Nanobody design against a DUF2147 protein

The target is a bacterial DUF2147 domain-containing protein. Its binding site combines strands rich in charged side chains with neighbouring loops, one largely hydrophobic.

Target sequence: MIKNVLTLTLTLSAGLLSLAAHAQMSPVGLWRSIDDATQQPKAEIRITPKAGGGLSGVVERSLATTPSPEPNCTLCTDDRKGQPKIGMEIIRGGQQSDGKAVWEGGKILDPENGKNYSLRLTPIDGGKKLEVRGFIGAPLLGRTQTWIRVQ

Starting nanobody: EVQLVESGGGVVQPGGSLRLSCAASGFTISSYEMYWYRQAAGIERELIASILRSGTTDYADSVKGRFTISRDNSENTMYLQMNSLRAEDTGLYYCVKRELSSSFDYYHPPPLHWGQGTLVTVSS

Every structure and binding outcome here is computed, not measured. Numbering runs sequentially along each chain, without an antibody scheme. All mutations are in the binder, and each variant is compared with the baseline, the best design so far.

1. How do R53T, R98Y and D105V affect recognition of the target? Prediction: recognition suffers greatly. In CDR2, T53 gives up arginine's salt bridge to target D36. In CDR3, Y98 replaces a like-charge pairing with a hydrogen bond to target R143, while position 105 stays peripheral. Binder F104 and Y106 also lose some packing. The losses may outweigh the relief, though no mutation is tested alone.

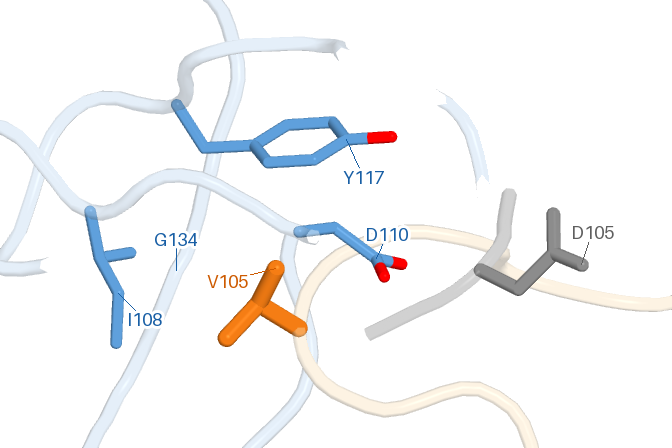
D105V near target I108, D110 and Y117, with the old binder overlaid on the new pose (old side chain gray, new orange, target residues blue). In every panel, a dashed line is a polar contact in that particular model; the description keeps to bonds found in a majority of the models.

2. In which direction do S54N and Y106H shift affinity? Prediction: sharply downward. In the baseline, binder S54 hydrogen-bonds to target E131, while Y106 lies against target Y117 and bonds to the backbone of G134 and I136. The variant cannot be placed reliably, so the cause remains open.

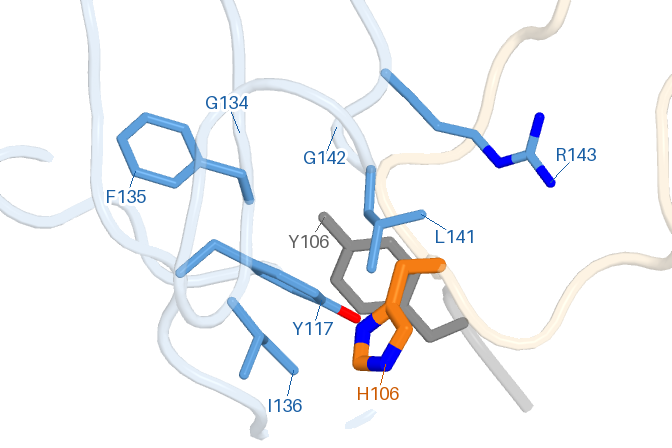
Y106H beside target Y117, G134, I136 and L141.

3. Do L52Y, S54R and Y107Q make a stronger binder or a weaker one? Prediction: a much weaker one. Binder L52 and S54 originally sit against target E131, and Y107 grazes target K115. No dependable pose emerges, but larger CDR2 side chains could crowd the strand carrying target E131 and R133.

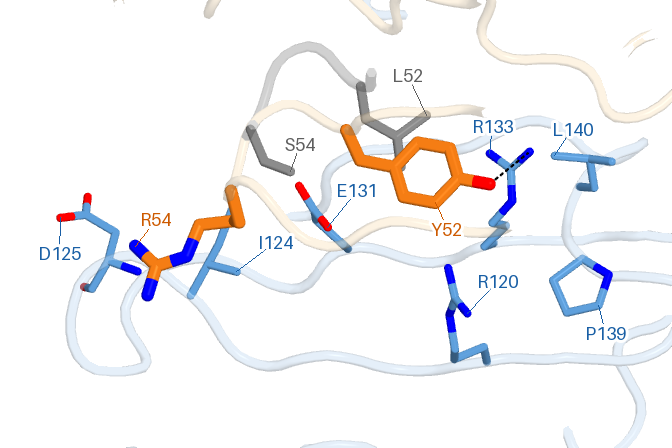
L52Y and S54R near target I124, E131 and R133.

4. Is the variant with E33D, R98Q and Y106P a weaker or stronger partner? Prediction: stronger, it appears, and it becomes the baseline. Q98 still rests on target R143 without opposing its charge, a plausible benefit. P106 covers less surface than tyrosine but keeps target Y117 and I136 and adds a backbone hydrogen bond to R143. In CDR1, the shorter D33 loses the salt bridge to target R133. The gain belongs to the combination.

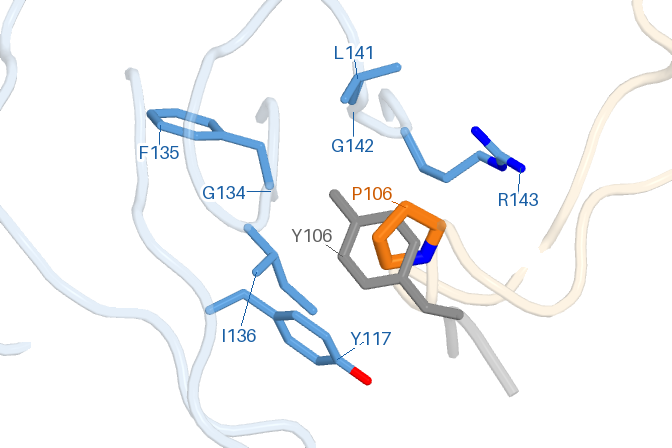
Y106P beside target Y117, I136 and R143.

5. After D33E, L100D and Y107F, how well does the nanobody bind? Prediction: probably less well than before. E33 recovers the bridge to target R133, but binder R53 loses its bridge to target D36, and F107 leaves target I136. D100 trades packing on target D36 for a hydrogen bond to T146, perhaps because the acidic side chains repel.

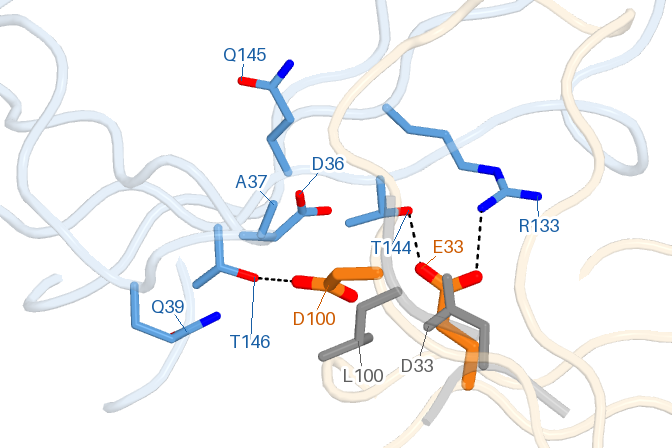
L100D and D33E near target D36, R133, T144 and T146.

6. What do S50P, L100V and D105L do to recognition? Prediction: it suffers severely. Beforehand, binder L100 leans on target D36, while S50 and D105 only skim the surface. Proline may distort the strand leading into CDR2, but no trustworthy pose is available to check this.

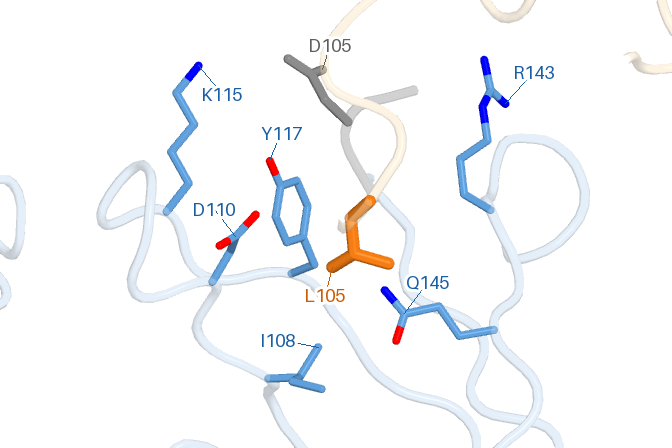
D105L near target K115, Y117 and R143, with the variant overlaid on the earlier pose.

7. Which way do L52T, R53K and L100R move affinity? Prediction: upward, and all three are carried forward. T52 keeps leucine's contacts and adds a hydrogen bond to target E131. K53 preserves the salt bridge to target D36, whose backbone now bonds to binder R100. Binder D33, Y35 and S50 gain hydrogen bonds too. Polar donors seem to suit these acidic patches, although their separate contributions are unknown.

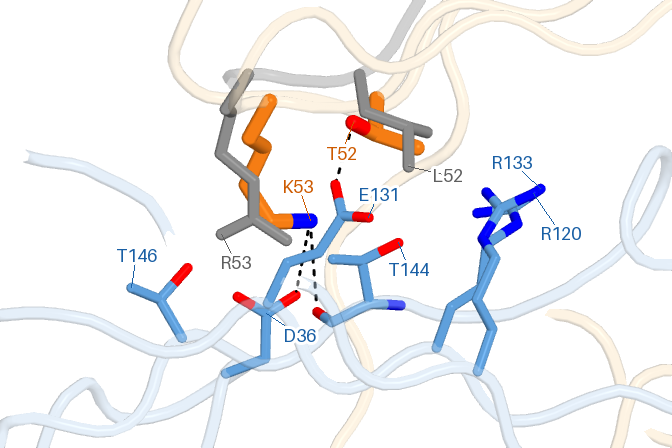
L52T and R53K near target D36, E131, R133 and T144.

8. Do T52E, S102L and Y107W give a stronger binder than the baseline, or a weaker one? Prediction: a far weaker one, with no reliable placement. E52 would set an acid beside target E131, threonine's former partner, and L102 lacks serine's hydroxyl for bonding to target D35. W107 adds bulk where tyrosine meets target I136. Any of these could contribute.

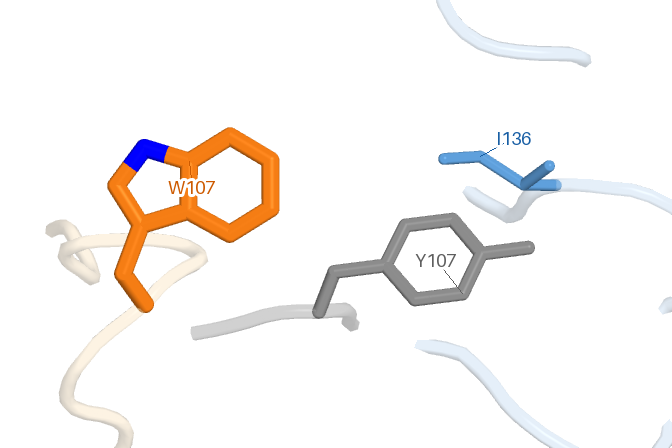
Y107W beside target I136, with the variant overlaid on the earlier pose.

9. With S50E, R100H and D105L, is the nanobody a weaker or stronger partner? Prediction: much weaker, it appears. Binder S50 and R100 bond to the backbone of target L140 and D36 respectively, and D105 pairs with target K115. The new arrangement is uncertain, but leucine cannot keep that salt bridge, and glutamate may fit poorly against the hydrophobic loop.

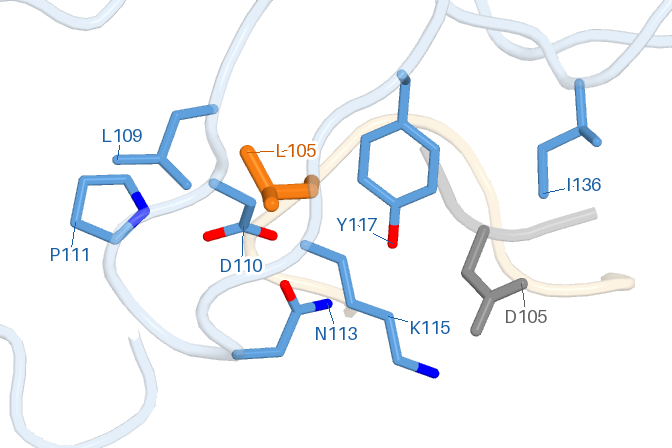
D105L near target D110, K115 and Y117, with the variant overlaid on the earlier pose.

10. How well does it bind after D33Y and P109D? Prediction: probably far less well. In the current baseline, D33 does form a salt bridge with target R133. Y33 keeps contact with target T144 but loses that pairing, and several CDR2 contacts vanish, suggesting that the ring disturbs its neighbours. D109 turns a glancing contact with target R143 into a backbone hydrogen bond, without rescuing the variant.

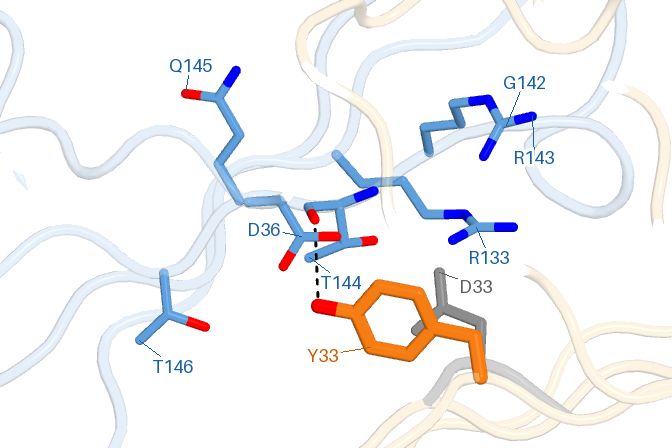
D33Y beside target R133 and T144.

11. How does recognition respond to Y35I, D58F and D105E? Prediction: it suffers, and the nanobody docks differently. I35 exchanges a hydrogen bond to target G142 for contact with A37. F58 abandons the salt bridge to target R120 and lies against T38 and Q39. E105 leaves target K115 and approaches the acidic D110 and E112. Lost charge complementarity is a plausible explanation.

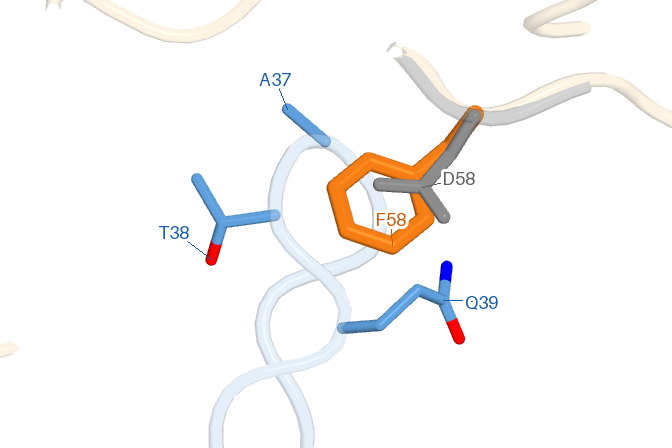
D58F near target A37, T38 and Q39, with the old binder overlaid on the new pose.

12. Where do S50V, S101F and D105K send affinity? Prediction: downward. V50 still touches target L140 but no longer bonds to its backbone. K105 swaps the salt bridge to target K115 for a backbone bond to R143, against which binder F101 now packs more closely than serine. The lost polar contacts may matter more than these gains.

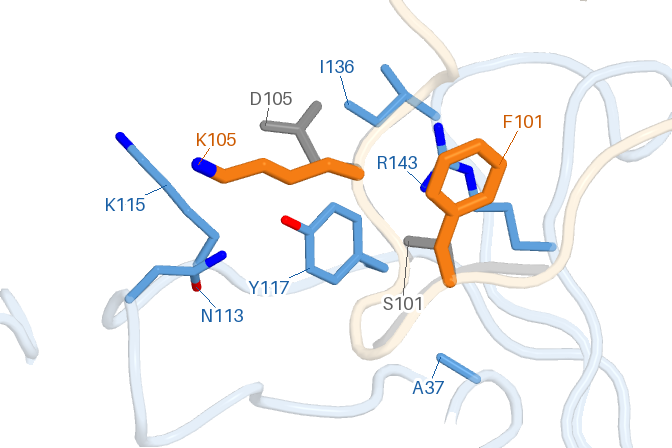
S101F and D105K near target A37, K115 and R143.

13. Which describes the D58E, R100P and S103I variant, stronger or weaker? Prediction: much weaker. E58 retains aspartate's contacts and position 103 remains marginal, but P100 loses the hydrogen bond to target D36. Binder S102 also loses its bond to target D35, and F104 and P110 slip off target R143, hinting that CDR3 is reshaped.

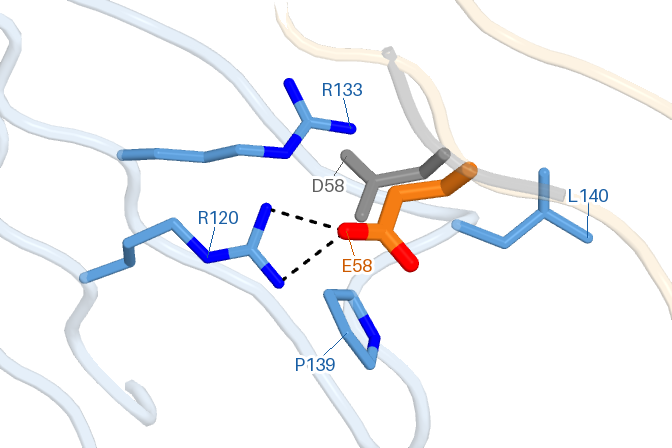
D58E beside target R120, P139 and L140.

14. Do R100G and F104D make a weaker or stronger partner? Prediction: weaker, it appears. G100 scarcely reaches target D36. Binder F104 nestles among target I108, Y117, G134, R143 and Q145, whereas D104 forms a salt bridge with target K42. That pairing apparently cannot repay the lost packing and hydrogen bond.

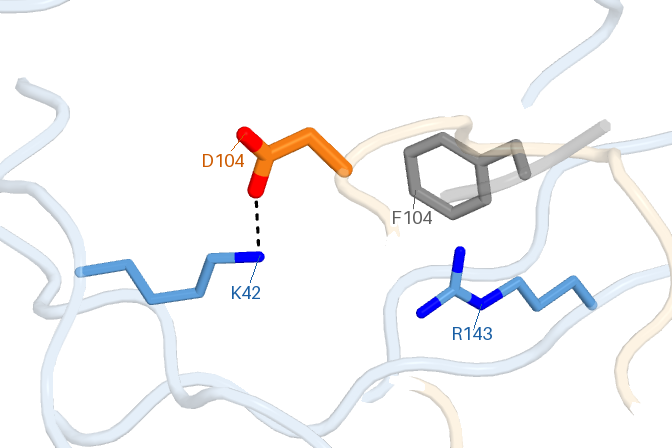
F104D near target K42 and R143, with the old binder overlaid on the new pose.

15. After T56S and P111I, how well does the nanobody bind? Prediction: probably far better, and both mutations are kept. S56 hydrogen-bonds to target E131 just as threonine does, and neither residue at 111 makes lasting target contact, so direct contacts do not explain the gain. Elsewhere, binder D33, Y35 and Q98 add hydrogen bonds to target T144, R133 and G142 respectively. Replacing proline might let CDR3 settle differently, but the mutations are not tested separately.

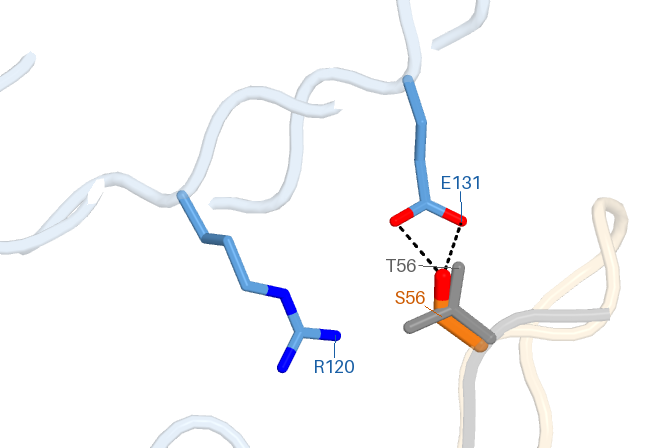
T56S near target R120 and E131.

The best design overall carries E33D, L52T, R53K, T56S, R98Q, L100R, Y106P and P111I, and is predicted to bind far better than the start.

Final nanobody: EVQLVESGGGVVQPGGSLRLSCAASGFTISSYDMYWYRQAAGIERELIASITKSGSTDYADSVKGRFTISRDNSENTMYLQMNSLRAEDTGLYYCVKQERSSSFDPYHPPILHWGQGTLVTVSS

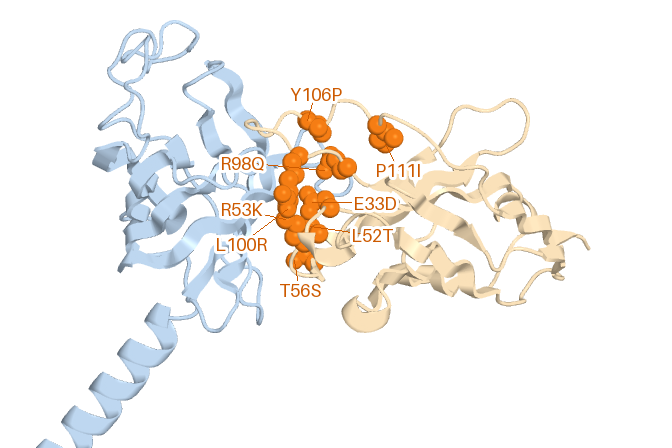
The final complex, with the target pale blue, the binder pale orange and side chains that differ from the start as orange spheres.

What does this target want? The predictions favor matched charges: acids at binder 33 and 58 facing target R133 and R120, basic residues at 53 and 100 beside target D36, and neutral glutamine at 98 against target R143. They favor small hydroxyl side chains at binder 52, 54 and 56 around target E131, at 50 by target L140, and at 102 by target D35. Aromatic F104 supplies broad packing, while binder P106 and Y107 cover the hydrophobic loop.

Because mutations always come in groups, the cautions are tentative. The predictions favor avoiding bulk at binder 33, 52 and 54, acids at 52, 100 and 104, proline at 50 or 100, and loss of aspartate at 105.